# Nanobody mutations at the surface of a Haliotis coiled-coil-helix protein

The target was coiled-coil-helix-coiled-coil-helix domain-containing protein 7-like from Haliotis, or possibly one domain of it.

Target sequence: MASTNGRAINEEERQNKINRSTRQASSDKNPCMTEQQMSYKCLDDNGYDREKCSMCFQNYRNCREFWSRIMTDRKRKGILPVLPAVEDREKVRAEYSHILGW

Starting nanobody (VHH), numbered sequentially along the chain: QVQLVESGGGLVQSGDSLRLSCTASGRTSSILMNGWYRQAPGKRRELVADITREGRIRYADSVKGRFTISRDNTKDTVYLQMNSLKPEDTAVYYCNALSRSTMMEYWGKGTQVTVSS

Here is the predicted structure of the unmutated complex.
Amino acid sequence: MASTNGRAINEEERQNKINRSTRQASSDKNPCMTEQQMSYKCLDDNGYDREKCSMCFQNYRNCREFWSRIMTDRKRKGILPVLPAVEDREKVRAEYSHILGW
Amino acid sequence: QVQLVESGGGLVQSGDSLRLSCTASGRTSSILMNGWYRQAPGKRRELVADITREGRIRYADSVKGRFTISRDNTKDTVYLQMNSLKPEDTAVYYCNALSRSTMMEYWGKGTQVTVSS
């Protein structure tokens, strides 16, 4: 079904598949993709006024620090993969949240 | 990590022009926005102008029509052309970059601009 005027249905679908694949690969390596996207949305919603988005930026940085600490601990313990696989992340997050006090 | 090096500050007379430059190094492809801020003694640091990677520009009301921000992506350099300078423009001017990969702001060391009456 055409999403925009029916124009270039095949081209739009092809571009969407490319965009989705790119986002998927980035999410596999970035456990904080949602928090990053929230930061972009805040900027878009506020005309790129950074001061209105400082909390979103901090939330993203907190997420990155949390996973950085997890990866450091797993590396020290010899656990592979150092960045947990996507399907394991919720479990690992819960375990470390208790330990790190987050 | 992004490192920023500023140049072009100095002492000038009212009505003069001055061009500030800010060259970025490091993970420059992650820069989402660049900005120029200034801080006069006893005042808060304030935005002067910023520019997004796509070329969207904002100016403080106090500098509209006198200052122009621009970016040369091939040199990873951001410029602030300051025309019709006034004594109230006297401040330390800071270059800034917001990284999309870290959502951290990176700052230059600042360059003094002094406008004598």
């Amino acid at each position: 079904m055409a999403s925009t005027n029916g124009r270039a249905i095949n081209e739009e679908e092809r571009q969407n598949k490319i965009n989705r694949s790119t986002r998927q690969a980035s999410s596999d390596k970035n456990p904080c993709m949602t928090e990053q996207q929230m930061s972009y949305k805040c900027l878009d919603d506020n005309g790129y006024d950074r001061e209105k988005c400082s909390m979103c930026f901090q939330n993203y940085r907190n997420c990155r620090e949390f996973w950085s600490r997890i990866m450091t601990d797993r590396k020290r313990k010899g656990i592979l993969p150092v960045l947990p696989a996507v399907e394991d992340r919720e479990k690992v997050r819960a375990e470390y949240s208790h330990i790190l006090g987050w | 990590q992004v490192q920023l090096v500023e140049s072009g500050g100095g002492l000038v007379q009212s009505g003069d022009s001055l061009r500030l430059s800010c060259t970025a190094s490091g993970r420059t492809s992650s820069i989402l926005m660049n900005g120029w801020y200034r801080q006069a003694p006893g005042k808060r640091r304030e935005l002067v102008a910023d520019i997004t990677r796509e070329g969207r520009i904002r100016y403080a009301d106090s500098v509209k029509g006198r200052f122009t921000i621009s970016r040369d992506n091939t040199k990873d350099t951001v410029y602030l052309q300051m025309n019709s300078l006034k004594p109230e423009d006297t401040a330390v001017y800071y270059c800034n970059a917001l990284s999309r990969s870290t959502m951290m702001e990176y700052w230059g060391k600042g360059t003094q601009v002094t406008v004598s009456s």

Every statement about binding rests on predicted structures, and neither structures nor outcomes were measured.

## 1. R58K/M103D

In the starting design, the initial reference, CDR2 residue R58 hydrogen-bonded to the backbone of target Y48. M103 in CDR3 packed against target S39, Y40, F57 and Y60, and its backbone bonded to target R61. The predicted effect of R58K/M103D on binding was neutral, and the reference was kept. The binder shifted, with K58 forming a salt bridge to target D49 and D103 another to target R64. These charge pairs may have offset the lost hydrophobic packing.

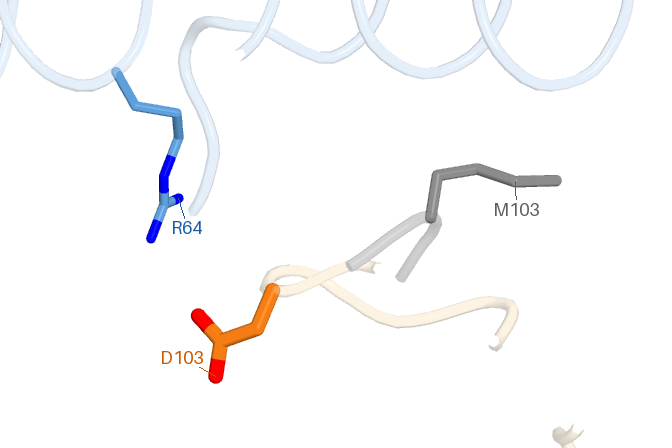
M103D near target R64, with the old binder laid onto the new pose (old side chain gray, new orange, target residues blue). Throughout, dashed lines are the polar contacts of just the one model drawn; the text goes by what most predictions agree on, which may be fewer bonds.

## 2. D50L/S101N

Binder D50 in CDR2 grazed target R50, while the backbone of S101 in CDR3 bonded to target Y60 and R64. With D50L/S101N in place, the binder was predicted to underperform the reference. L50 packed against target Y48 and N101 kept the backbone bonds, but binder L98 and T102 lost their packing on target R50 and R64, respectively. Removing a negative charge near an arginine may have contributed.

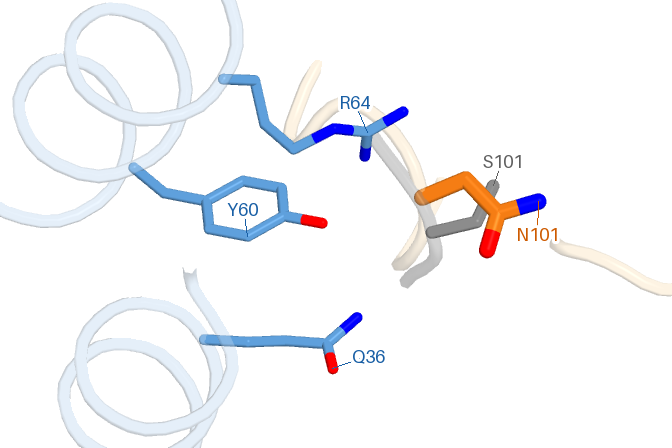
S101N with target Q36, Y60 and R64.

## 3. M33Y/M103V

M33 in CDR1 lay against target Y48 and R50, and M103 against the target's aromatic patch of Y40, F57 and Y60. Modelled in complex, the M33Y/M103V variant appeared a much weaker binder. It could not be placed reliably, so contacts offered no explanation. A bulky ring or a short, branched side chain might each fit poorly where flexible methionine had been.

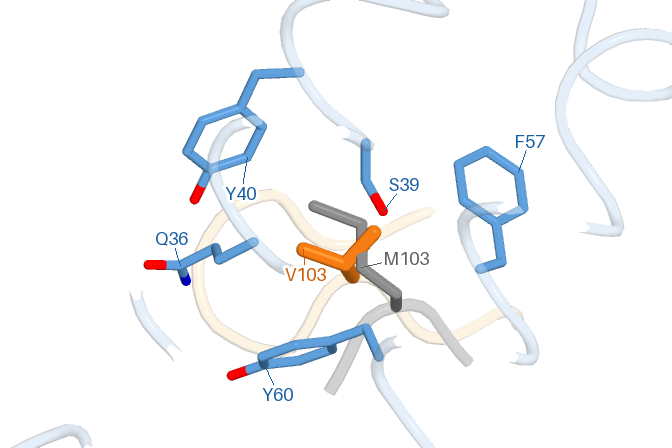
M103V with target Q36, S39, Y40, F57 and Y60.

## 4. M33Q/T52S

Binder M33 and the CDR2 residue T52 both packed against target Y48, with M33 also reaching target R50. The computed effect of M33Q/T52S was positive, and this variant became the reference. Q33 retained the packing and added hydrogen bonds to target R50 and the Y48 backbone, while S52 still touched Y48. Glutamine has roughly methionine's reach but ends in a polar amide, which plausibly suited this site, although the two mutations were not tested separately.

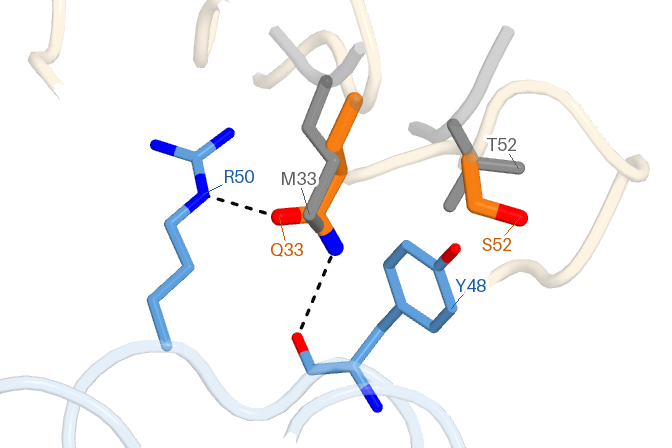
M33Q/T52S with target Y48 and R50.

## 5. N34S/M103L/M104D

Binder N34 in CDR1 only brushed target R50. In CDR3, M103 covered the aromatic patch and M104 rested on target R61. With N34S/M103L/M104D, the binder matched the reference in prediction, and the mutations were not retained. S34 had no lasting contact, L103 packed against just target F57 and Y60, and D104 formed a salt bridge with target R64. That bridge and rearranged CDR3 backbone bonds may have balanced the reduced packing.

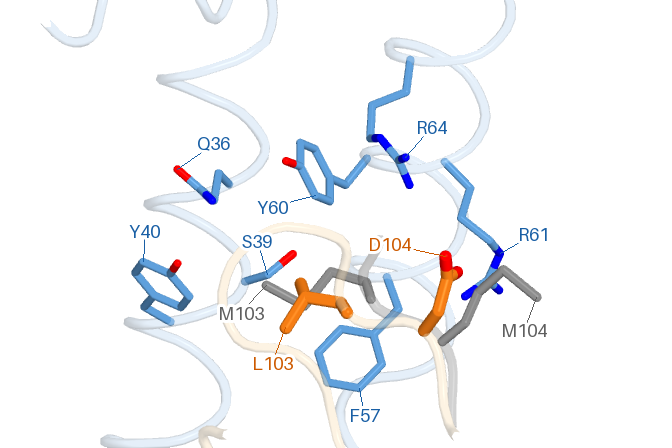
M103L/M104D with target Q36, S39, Y40, F57, Y60, R61 and R64.

## 6. Q33L/S52D/E105I

Binder Q33 hydrogen-bonded to target Y48 and R50, S52 touched target Y48, and E105 in CDR3 formed a salt bridge with target R50. The modelled Q33L/S52D/E105I variant was seemingly a far weaker binder. No dependable binding geometry emerged. Leucine and isoleucine cannot supply side-chain hydrogen bonds, so depriving target R50 of polar partners was a plausible cause, though S52D could also have mattered.

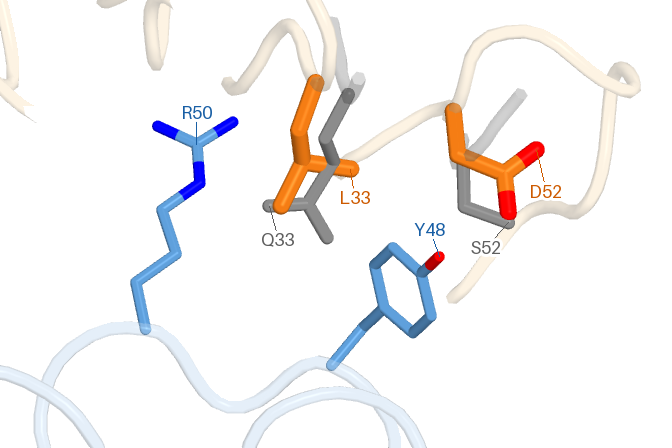
Q33L/S52D with target Y48 and R50.

## 7. N34I/D50N/M104F

Binder N34 and D50 made marginal contact with target R50 and Y48, respectively, and M104 packed against target R61. The predicted effect of N34I/D50N/M104F was strongly negative. I34 and N50 only skimmed target R50, and F104 still lay on target R61. Such similar contacts did not explain the loss.

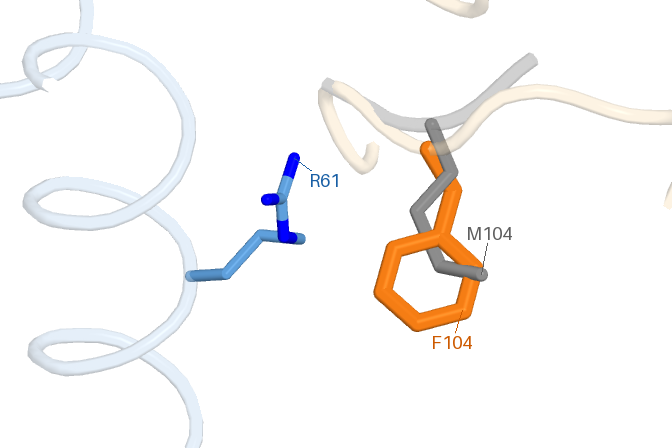
M104F with target R61.

## 8. R56I/M103L

R56 in CDR2 packed against the target loop at G47 and Y48, while M103 lay on the aromatic patch. With R56I/M103L, the binder was expected to perform about as well as the reference, which stayed unchanged. I56 kept contact with target Y48, and L103 with target S39, F57, Y60 and R61. Both apparently preserved enough nonpolar surface to give up target G47 and Y40 at little cost.

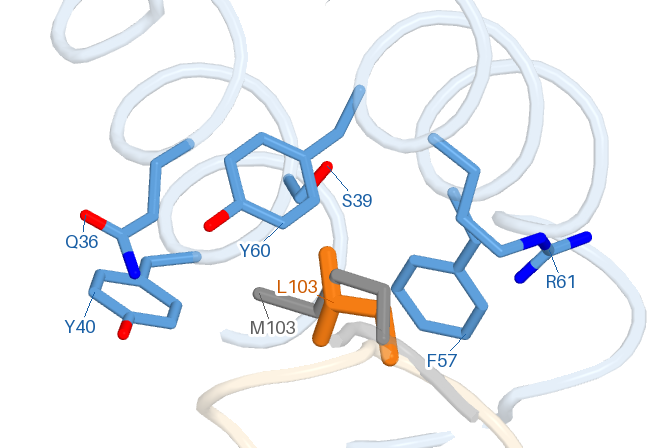
M103L with target Q36, S39, Y40, F57, Y60 and R61.

## 9. L32I/M103L

L32 in CDR1 packed against target Y40 and Y48, and M103 also reached Y40 within the aromatic patch. In the model, the L32I/M103L variant seemed a weaker binder. I32 made only glancing contact with target L43 and Y48, and L103 packed against target F57 and Y60. Since M103L had appeared in two neutral variants, suspicion fell on L32I, or on both positions releasing target Y40 together.

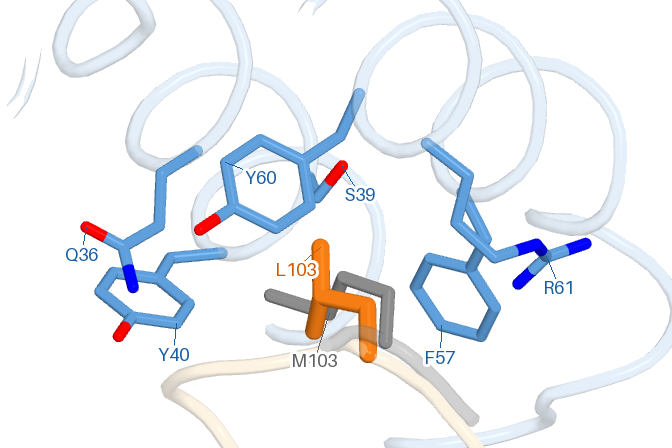
M103L with target Q36, S39, Y40, F57, Y60 and R61.

## 10. N34A/S52L/M103E

Binder N34 sat at the fringe of target R50, S52 against target Y48, and M103 on the aromatic patch. The computed effect of N34A/S52L/M103E was a large loss of binding. The placement of this variant was uncertain. Leucine may have crowded position 52. A charge at 103 was not a sufficient explanation, because the M103D-containing variant had matched its reference.

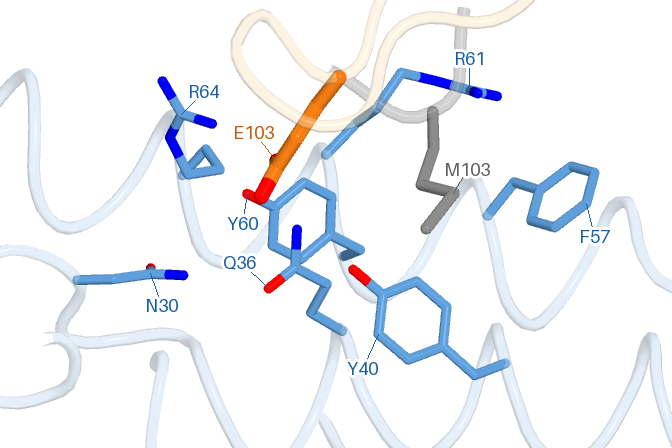
M103E, with the variant laid onto the earlier design's pose, near target N30, Q36, Y40, F57, Y60, R61 and R64.

## 11. D50E/E54S/S101G

In CDR2, D50 brushed target Y48 and E54 had no persistent contact, while the backbone of S101 in CDR3 bonded to target Y60 and R64. With D50E/E54S/S101G, the binder fell far below the reference in prediction. The contacts at all three positions were essentially unchanged and left the result unexplained. Glycine may have loosened CDR3, or the charge removed at 54 may have acted at a distance.

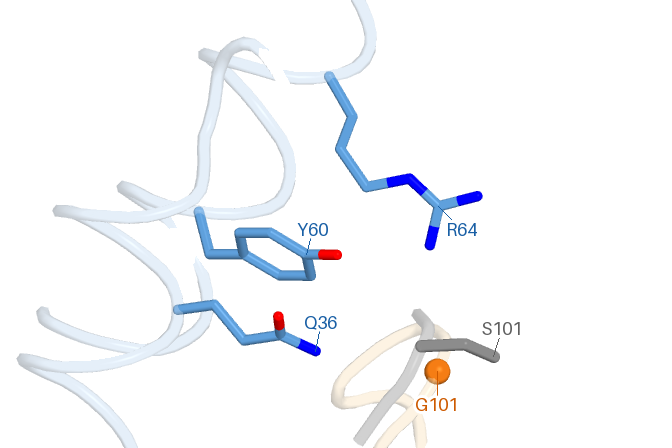
S101G with target Q36, Y60 and R64.

## 12. S101T/M104Y/E105L

Along CDR3, S101 made backbone bonds to target Y60 and R64, M104 packed against target R61, and E105 paired with target R50. The S101T/M104Y/E105L variant, modelled with the target, appeared to bind much more weakly. Its position on the target could not be established. As in variant 6, a hydrophobic residue had replaced E105, which suggested that its salt bridge mattered without isolating it.

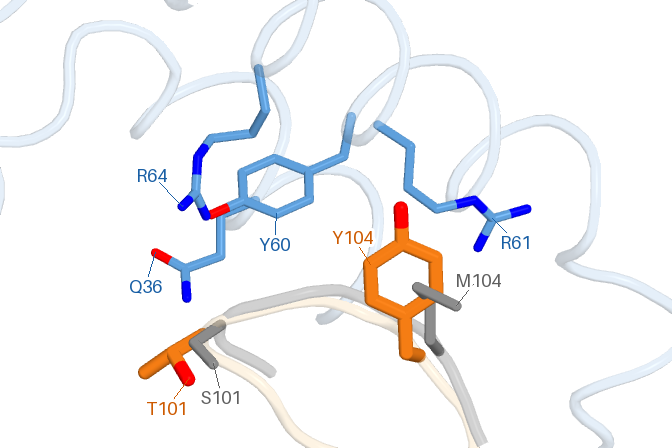
S101T/M104Y with target Q36, Y60, R61 and R64.

## 13. S30D/M103L/M104D

S30 in CDR1 had no regular contact with the target, M103 occupied the aromatic patch, and M104 lay on target R61. The predicted effect of S30D/M103L/M104D was positive, making this the new reference. L103 packed against target F57 and Y60, and D104 formed a salt bridge with target R61. The backbones of binder R100, S101 and T102 gained bonds to target Y40, Q36 and R64, respectively, although Q33 lost some contact with target R50.

Neutral variant 5 had carried the same CDR3 mutations, so the difference lay in adding S30D, keeping N34, or both. D30 made no stable contact, but its charge may have complemented the arginine-rich site from a distance.

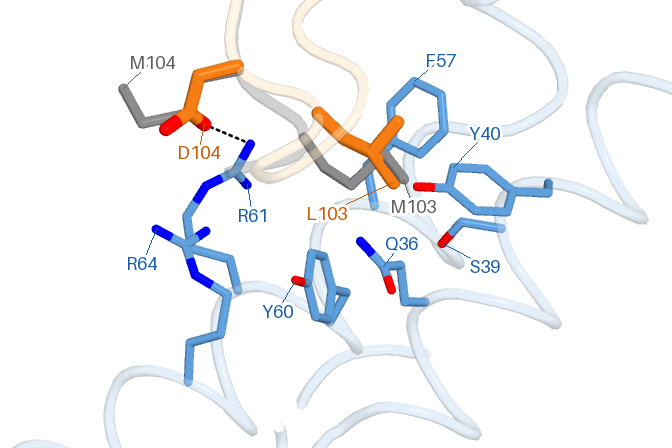
M103L/M104D with target Q36, S39, Y40, F57, Y60, R61 and R64.

## 14. Q33F/R100V

Binder Q33 hydrogen-bonded to target R50 and the Y48 backbone, while R100 in CDR3 held target Y40 through packing and a backbone bond. With Q33F/R100V, the binder was predicted to underperform the reference by a wide margin. V100 preserved both interactions. F33 packed against target L43, Y48 and R50 but lost the hydrogen bonds, and binder L32, R56 and L98 each lost packing. The ring probably displaced its neighbours while leaving polar groups unsatisfied.

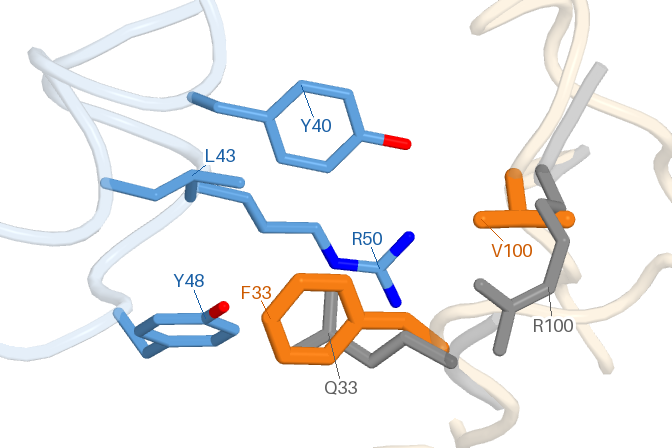
Q33F/R100V with target Y40, L43, Y48 and R50, with the old binder laid onto the new pose.

## 15. S52K/L98F

Binder S52 touched target Y48, and L98 in CDR3 packed against target R50 and F57. The modelled S52K/L98F variant looked a far weaker binder. Both new residues kept those partners, but binder R56 lost target G47 and Y48, and R58 no longer packed against target D49. The larger side chains may have pushed CDR2 away from the target loop.

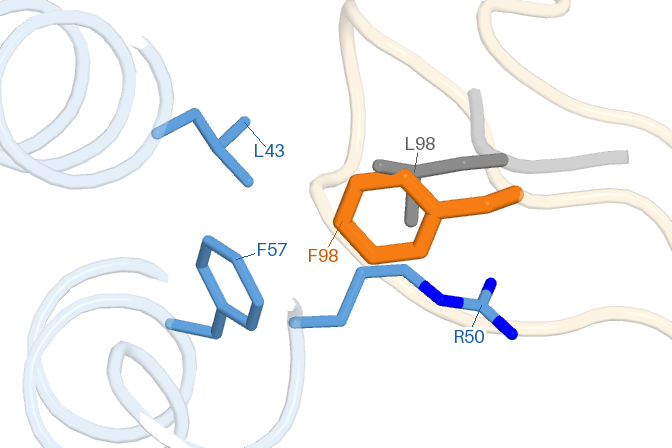
L98F with target L43, R50 and F57.

## 16. R58V/T102S/L103F

Binder R58 formed a salt bridge with target D49, T102 packed against and bonded to target R64, and L103 lay on target F57 and Y60. The computed effect of R58V/T102S/L103F was negative. F103 extended its packing to target Q36, S39 and Y40, and binder D50 paired with target R50. However, V58 could not form the salt bridge, S102 lost target R64, and Q33 lost its bond to target R50. These losses apparently outweighed the broader packing.

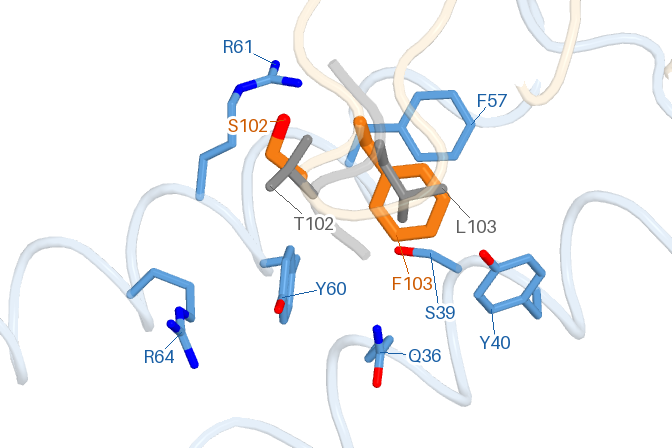
T102S/L103F with target Q36, S39, Y40, F57, Y60, R61 and R64.

## 17. G35N/S52N/T102D

G35 in CDR1 made slight contact with target R50, S52 lay against target Y48, and T102 engaged target R64. With G35N/S52N/T102D, the binder fell well short of the reference in prediction. N35 gained a hydrogen bond to target R50 and N52 still touched target Y48, but binder R56 lost Y48, and D102 kept only its backbone bond to target R64. Crowding at 35 or 52 was possible, though the contacts hardly accounted for so large a loss.

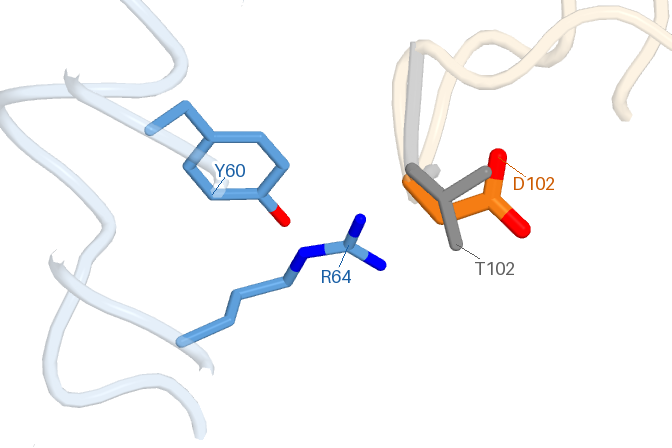
T102D with target Y60 and R64.

## The final design and what the predictions favor

Variant 13 was the best design overall, combining M33Q/T52S with S30D/M103L/M104D. Its interface was modelled with confidence, and it was predicted to bind far better than the starting nanobody.

Final sequence: QVQLVESGGGLVQSGDSLRLSCTASGRTSDILQNGWYRQAPGKRRELVADISREGRIRYADSVKGRFTISRDNTKDTVYLQMNSLKPEDTAVYYCNALSRSTLDEYWGKGTQVTVSS

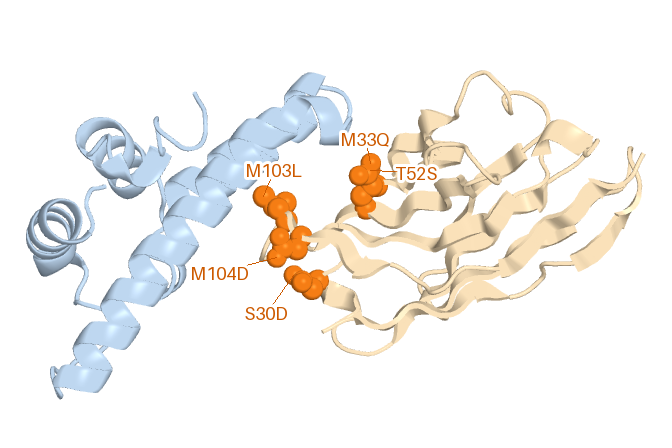
The whole final complex, with the target pale blue, the binder pale orange and side chains that differ from the start as orange spheres.

The predictions favored polar and acidic partners for the target's arginines. Binder Q33 and N96 hydrogen-bonded to target R50, while E105 and D104 formed salt bridges with target R50 and R61, respectively. Binder R58 supplied the positive charge for target D49, a role lysine could also fill.

Around the target's aromatic residues, the models favored moderately sized side chains: leucine at binder 32 against Y40 and Y48, leucine at 98 against F57, leucine or methionine at 103 against F57 and Y60, and a small serine at 52 beside Y48, flanked by R56. Binder residues 100 to 102 held target Q36, Y40, Y60 and R64 largely through backbone bonds, so the shape of CDR3 probably mattered as much as its side chains.

The predictions disfavored variants with leucine or an aromatic residue at binder 33, larger or charged residues at 52, aromatic residues at 104, hydrophobic residues at 105, or any tested replacement of D50 or S101. Because mutations always came in groups, these cautions describe recurring patterns and do not establish the effect of any single residue.